# Designing a nanobody against a putative pterin-4-alpha-carbinolamine dehydratase

The target, a putative bacterial pterin-4-alpha-carbinolamine dehydratase: MSELANQRCEACRADAPKVSEQELAELMHAIPDWQPVSEQGVLQLRREFIFRNFKEALAFTNRLGELAEAEFHHPGILTEWGKVTVTWWTHKIQGLHRNDFIMAARTDALFK

The starting nanobody, numbered sequentially along its chain: EVQLVESGGGLVQAGGSLRLSCVASGITGDLNFMAWYRQPPGNERDWVATIINEFTFYADSVKGRFTVSRDNAKNTLYLQMNSLEPEDTATYYCWDQTRKIWGQGTLVTVSS

Modelled complex:
């Protein structure tokens, strides 16, 4: 398990700064299977997780949902037959906070 | 076996330009998560630029002057360096995050 996944999420105020380019480049080392994406100018972290069927995809979705509730930080989750697409970003700041990288690393840990 | 070989370094006057290349051999996929680092004489290796898919990120010291790009058809990562300054003098290394390998480095010397 990466050291990033073990870090505690911080409360994020609406005026918190987004991660800098330096911080993003460094944090991405811990989550190399995630891709930065931009949706309507909002930078996000996205990864597709592949499964054998819908049942396994739904089970992963539910485990991720429980993690998100426990941390009070929630991703976009798109569940399809054999695939779950997970997107992390911080709505309050319309971009990426360190918490998004922590949660991405924890999401990887759920997948094995 | 995957190898990274940098080239394009040399001696250049301040204000000049160089284009560095990093050719990957023995790979079976794309160069989706790549970076450039540099090591000034007698100093630690510093981050310069990162490319992840279509997104690029730069150290503040090079932003606006350096451009990272990639040609997956040629398995080659590029660093276009413009408006070079003496403090840009360093050995430049490419890094492949997916495969966890370094190139051997190419020396850039910027004279005043």
């Amino acid at each position: 398990m990466s050291e990033l996944a073990n870090q505690r999420c911080e409360a994020c105020r609406a005026d918190a700064p987004k991660v800098s380019e330096q911080e993003l480049a460094e944090l991405m080392h811990a989550i190399p299977d995630w891709q930065p994406v931009s949706e309507q100018g909002v930078l996000q972290l996205r990864r597709e997780f592949i499964f054998r069927n819908f049942k396994e995809a739904l089970a992963f979705t539910n485990r991720l949902g429980e993690l998100a509730e426990a941390e009070f930080h929630h991703p976009g989750i798109l569940t399809e037959w054999g695939k779950v697409t997970v997107t992390w970003w911080t709505h309050k700041i319309q971009g990426l906070h360190r918490n998004d990288f922590i949660m991405a690393a924890r999401t990887d840990a759920l997948f094995k | 076996e995957v190898q990274l070989v940098e080239s394009g370094g040399g001696l250049v006057q301040a204000g000049g330009s160089l284009r560095l290349s990093c050719v990957a051999s023995g790979i079976t996929g794309d160069l989706n998560f790549m970076a450039w680092y540099r090591q000034p004489p007698g100093n630690e290796r510093d981050w310069v630029a990162t490319i992840i898919n279509e997104f690029t990120f730069y150290a503040d010291s090079v932003k606006g002057r350096f451009t990272v790009s990639r040609d997956n058809a040629k398995n080659t990562l590029y660093l276009q360096m413009n408006s070079l300054e003496p403090e840009d003098t360093a050995t430049y290394y490419c890094w492949d995050q997916t495969r966890k390998i370094w190139g051997q480095g190419t020396l850039v010397t910027v004279s005043s």

All structures and binding effects here come from computation, not experiment.

## I52M and Q97Y

The binder's I52, in CDR2, rests against target M28 and P36. Its Q97, in CDR3, lies against target H29 and hydrogen-bonds to that residue's side chain and backbone.

Predicted affinity increases greatly, and this mutant becomes the working design. M52 keeps the isoleucine's partners, while Y97 covers M28 and H29 and hydrogen-bonds to the backbone of target A25. Binder F33 also trades target M28 for W34 and Q35. Tyrosine plausibly suits this helix by pairing a broad ring with a hydroxyl, but either substitution could account for the gain.

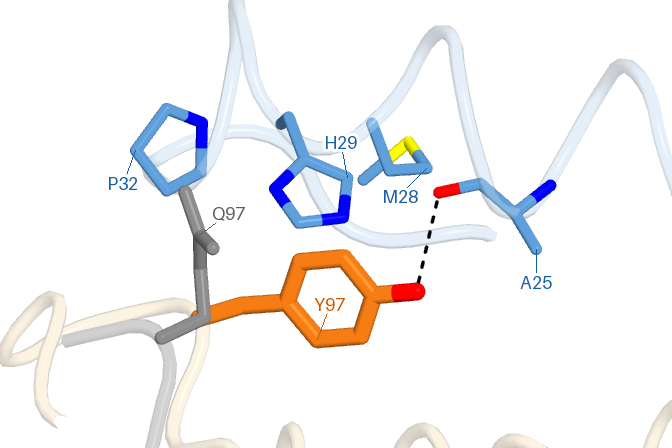
Q97Y beside target A25, M28, H29 and P32, with the old side chain gray, the new one orange and target residues blue. Throughout, dashed lines are the polar contacts of just the one model drawn; the description keeps to bonds found in a majority of the models.

## Y58W

CDR2 residue Y58 makes a backbone hydrogen bond to target E21.

The predicted effect is strongly negative, so tyrosine stays. The model cannot place the mutant reliably. Tryptophan has the same backbone, so the bond alone does not explain this, though the larger ring may disturb its surroundings.

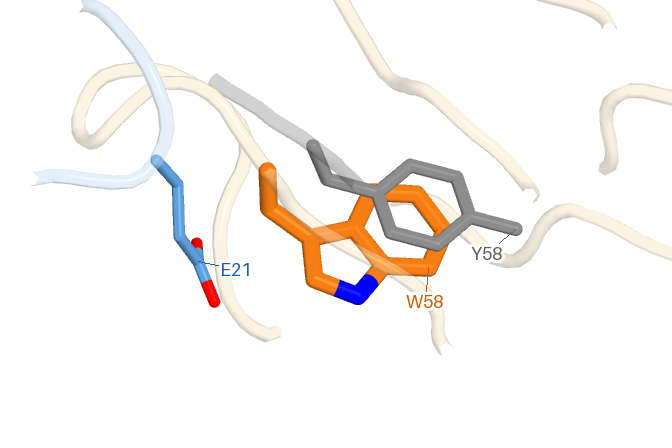
Y58W near target E21.

## T56R and F57Y

In CDR2, T56 only grazes target E21, while F57 lies against E21 and L24.

By the model, this mutant is much less likely to bind, and it is dropped. No dependable complex emerges. Arginine might seem a good partner for glutamate, but its bulk, or the new hydroxyl near L24, may fit poorly.

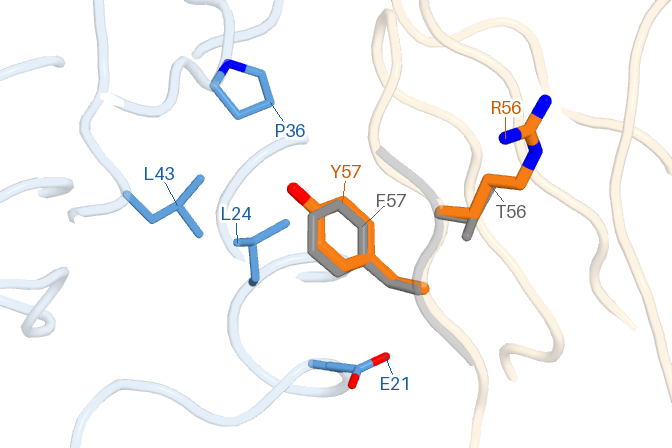
T56R and F57Y, overlaid on the earlier pose, with target E21, L24, P36 and L43.

## N53L and F57Y

CDR2 residue N53 hydrogen-bonds to target Q35, and F57 contacts target E21 and L24.

Predicted affinity decreases sharply, leaving the working design unchanged. The mutant's position is uncertain. Leucine cannot form asparagine's side-chain hydrogen bond, a possible cost that cannot be separated from that of F57Y.

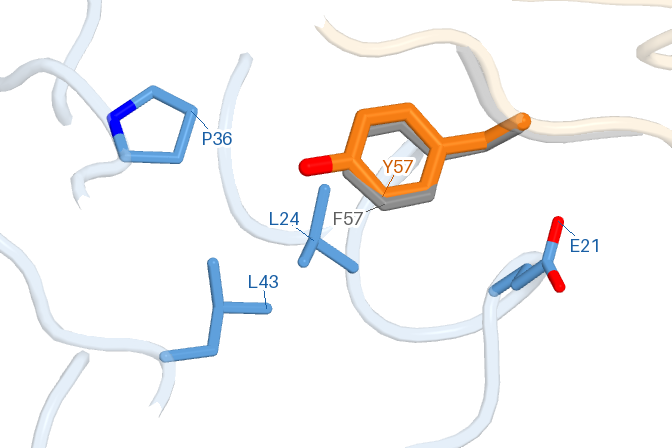
F57Y, overlaid on the earlier pose, with target E21, L24, P36 and L43.

## F33N and N53L

F33, in CDR1, sits against target W34 and Q35, and N53 hydrogen-bonds to Q35.

The pair has a large negative predicted effect and is discarded. N33 takes over the bond to Q35 and touches P36, while L53 lies along target P36, V37 and S38. Binder E54, T98 and K100 gain contacts, but binder F55 loses P36 and V37. The new interactions apparently fail to compensate for dislodging that ring from the strand.

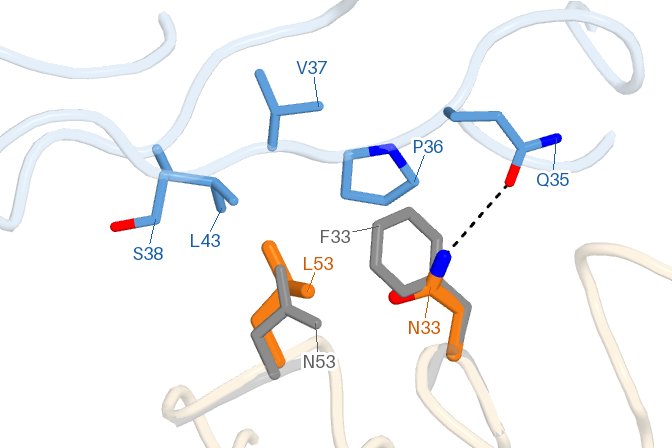
F33N and N53L, with the old binder overlaid on the new pose, beside target Q35, P36, V37, S38 and L43.

## F55V

F55, in CDR2, spreads across target P36, V37, S38 and L43.

Predicted affinity falls steeply, so phenylalanine is kept. The model finds no convincing arrangement for the mutant. Valine is also hydrophobic, but is probably too short to span this largely nonpolar patch.

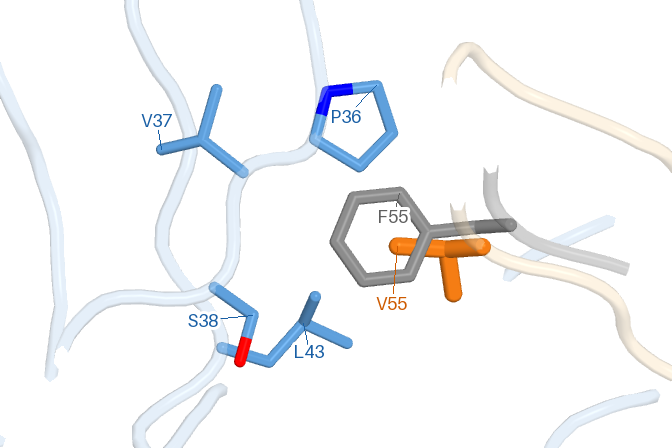
F55V with target P36, V37, S38 and L43.

## F33Y and F57N

Binder F33 contacts target W34 and Q35, while F57 contacts target E21 and L24.

The model makes binding far less likely, and neither substitution is retained. With no reliable structure, the cause is open: asparagine removes a ring from L24, while tyrosine may crowd position 33.

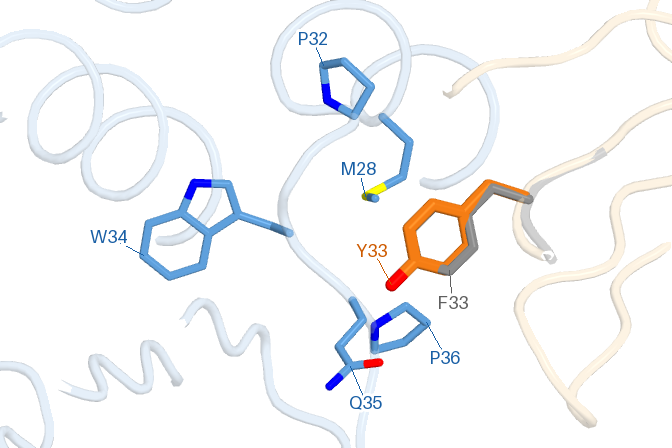
F33Y, overlaid on the earlier pose, with target M28, P32, W34, Q35 and P36.

## F33M

Here F33, lying against target W34 and Q35, changes alone.

The predicted effect is positive, and M33 joins the working design. It only brushes target M28, P32, W34, Q35 and P36, but binder M52 now also reaches target L24. The benefit may be indirect, with a flexible chain letting its neighbor settle better than a rigid ring does.

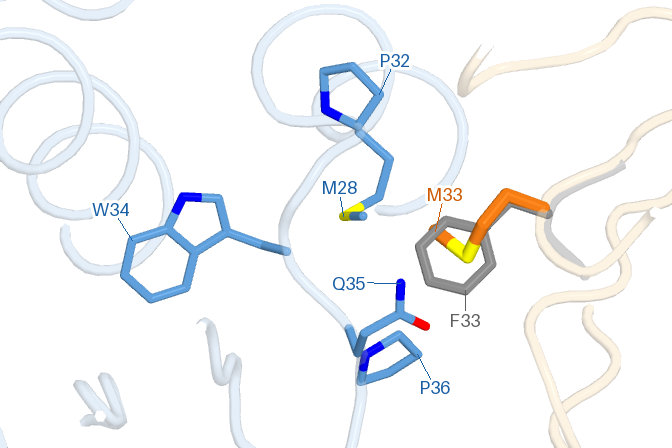
F33M among target M28, P32, W34, Q35 and P36.

## N53L and F57Y with M33 present

This pair returns in the updated design, where N53 still bonds to target Q35 and F57 still meets E21 and L24.

Predicted affinity again decreases greatly, and the pair is rejected. Y57 keeps the same partners, L53 touches Q35 without a hydrogen bond, and binder F55 loses target P36. The missing bond and looser strand packing are plausible causes, although neither substitution is isolated.

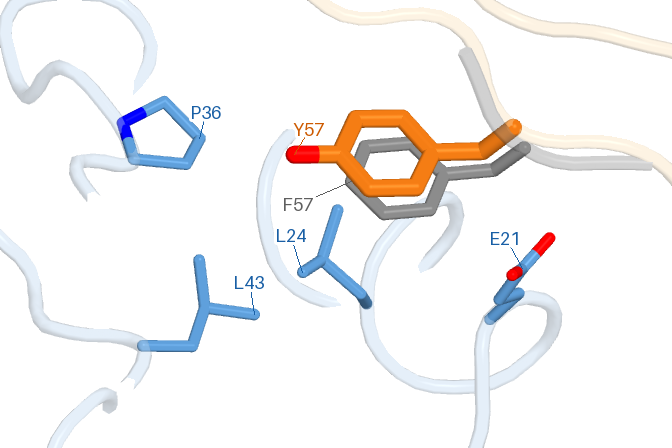
F57Y with target E21, L24, P36 and L43.

## T50K and Y97L

T50, in CDR2, makes only slight contact with target A25. Y97 bonds to the A25 backbone and covers M28 and H29.

This mutant is modelled as much less likely to bind and is set aside. Its placement is unresolved. Leucine lacks both ring and hydroxyl, and a long, charged lysine may be hard to accommodate near A25.

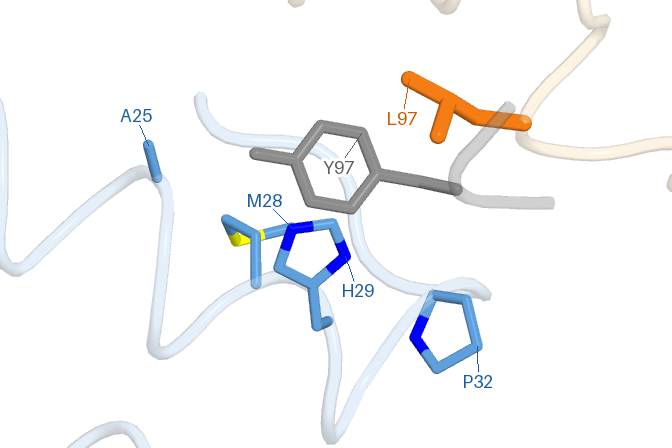
Y97L with target A25, M28, H29 and P32.

## M52I

Binder M52 touches target L24, M28 and P36, and this substitution restores the starting residue.

The predicted effect is heavily negative, so methionine remains. No trustworthy complex results. This single change shows that M52 matters to the prediction, at least alongside M33 and Y97. Its longer, unbranched chain probably reaches between helix and strand better than isoleucine can.

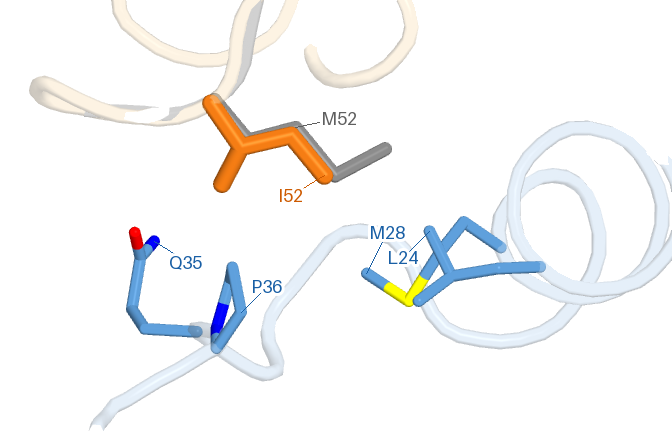
M52I, overlaid on the earlier pose, with target L24, M28, Q35 and P36.

## W95L and Y97H

Both CDR3 residues lie against target H29, and Y97 also engages M28 and the A25 backbone.

A large decrease in predicted affinity follows, and the working design stands. The model cannot settle on a binding position. Shrinking both side chains may leave H29 poorly covered, though their separate contributions are unknown.

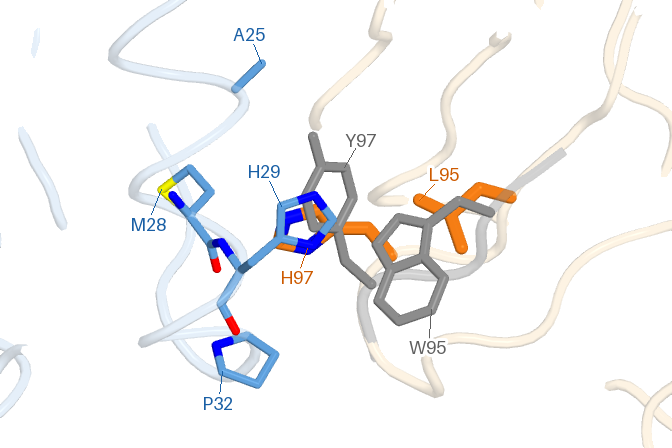
W95L and Y97H near target A25, M28, H29 and P32.

## F57Y and Y97F

Binder F57 rests on target E21 and L24, while Y97 bonds to the A25 backbone and contacts M28 and H29.

Binding becomes much less likely by the model, so both changes are dropped. The complex is poorly defined. F97 lacks the hydroxyl needed to bond with A25, but F57Y, a feature of other unfavorable mutants, could equally be responsible.

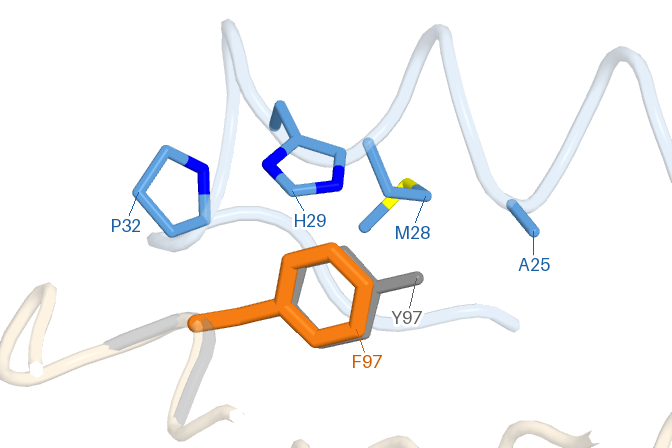
Y97F, overlaid on the earlier pose, with target A25, M28, H29 and P32.

## F55Y and F57T

Binder F55 covers target P36, V37, S38 and L43, and F57 covers E21 and L24.

The predicted effect is strongly negative, and both phenylalanines stay. There is no reliable structure to inspect. A hydroxyl at 55 may be costly to bury, and threonine at 57 offers L24 much less nonpolar surface.

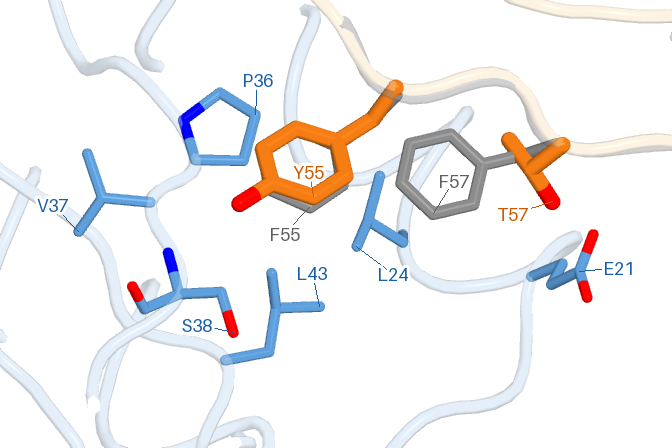
F55Y and F57T, overlaid on the earlier pose, with target E21, L24, P36, V37, S38 and L43.

## F57D

Binder F57, against target E21 and L24, now changes by itself.

Predicted affinity drops sharply, and the mutant is discarded. The model gives it no credible placement. Aspartate removes the ring and would bring a negative charge near E21, so lost packing and repulsion are both likely.

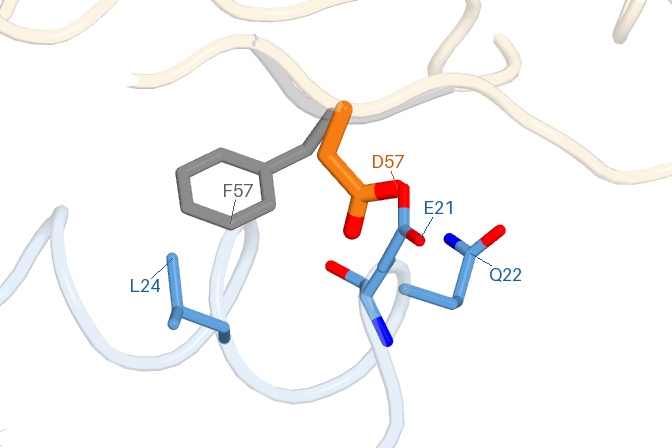
F57D near target E21, Q22 and L24.

## T50S and Y97Q

Binder T50 skims target A25, while Y97 bonds to that residue's backbone and lies over M28 and H29.

By the model, the mutant is far less likely to bind, and it is not kept. S50 still only skims A25. Q97 contacts M28 and bonds to its backbone, but loses A25 and H29. Binder M33 gains packing against target Q35 and P36, and N53 gains a bond to the P36 backbone. These additions apparently cannot replace tyrosine's hold on the helix, though T50S may contribute.

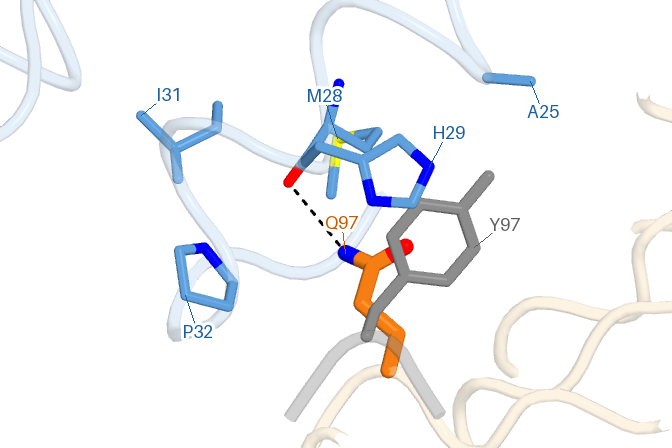
Y97Q with target A25, M28, H29, I31 and P32.

## Y58F and Y97N

Binder Y58 bonds through its backbone to target E21, and Y97 engages A25, M28 and H29.

Predicted affinity decreases greatly, so the working design is unchanged. F58 preserves the backbone bond. N97 bonds to the M28 backbone but loses the ring's packing and the bond to A25. That points toward position 97 without clearing Y58F.

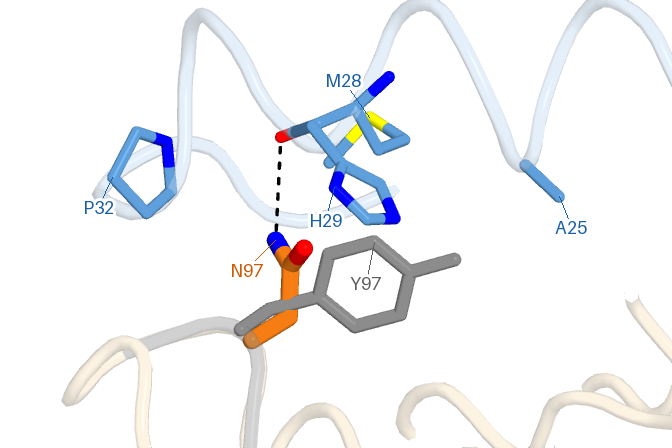
Y97N with target A25, M28, H29 and P32.

## The final design

The best design carries F33M, I52M and Q97Y. Its predicted affinity is far higher than the starting nanobody's, and its interface is modelled with confidence.

Final sequence: EVQLVESGGGLVQAGGSLRLSCVASGITGDLNMMAWYRQPPGNERDWVATIMNEFTFYADSVKGRFTVSRDNAKNTLYLQMNSLEPEDTATYYCWDYTRKIWGQGTLVTVSS

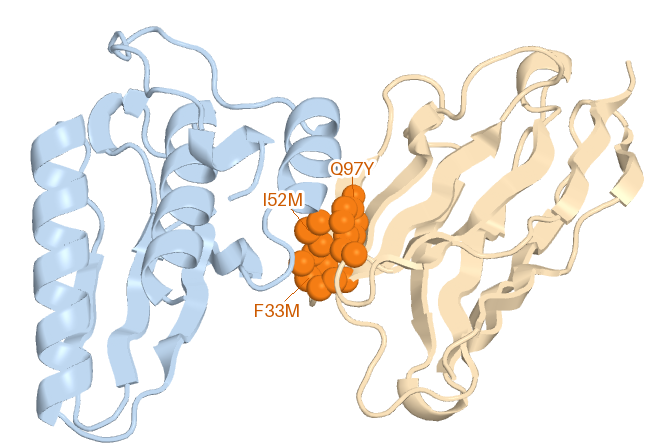
The final complex, with the target pale blue, the binder pale orange and side chains that differ from the start as orange spheres.

## What this target wants from a binder

The predictions favor broad, mostly nonpolar coverage of the target's helix from E21 to H29 and the strand beside it. In the binder, they favor phenylalanine at 55 over target P36, V37, S38 and L43, phenylalanine at 57 against E21 and L24, and a long, flexible methionine at 52 linking L24, M28 and P36. Methionine is also preferred at 33, despite its light contacts. Tyrosine at 97 offers a ring for M28 and H29 and a hydroxyl for the A25 backbone, although it is never varied alone.

Polar contacts complete the modelled interface: binder N53 bonds to target Q35, Y37 to H29 and the Y58 backbone to E21, which also forms a salt bridge with binder K63. Binder W95 lies against target H29, and W47 against E21, Q22 and A25. Framework residues Y37, W47 and K63 remain untested.

Single substitutions argue against valine at 55, aspartate at 57, isoleucine at 52 and tryptophan at 58. Paired ones suggest, less firmly, avoiding hydroxyls on the two phenylalanines, leucine at 53 and smaller side chains at 97. The predictions favor preserving this fit over adding contacts elsewhere at its expense.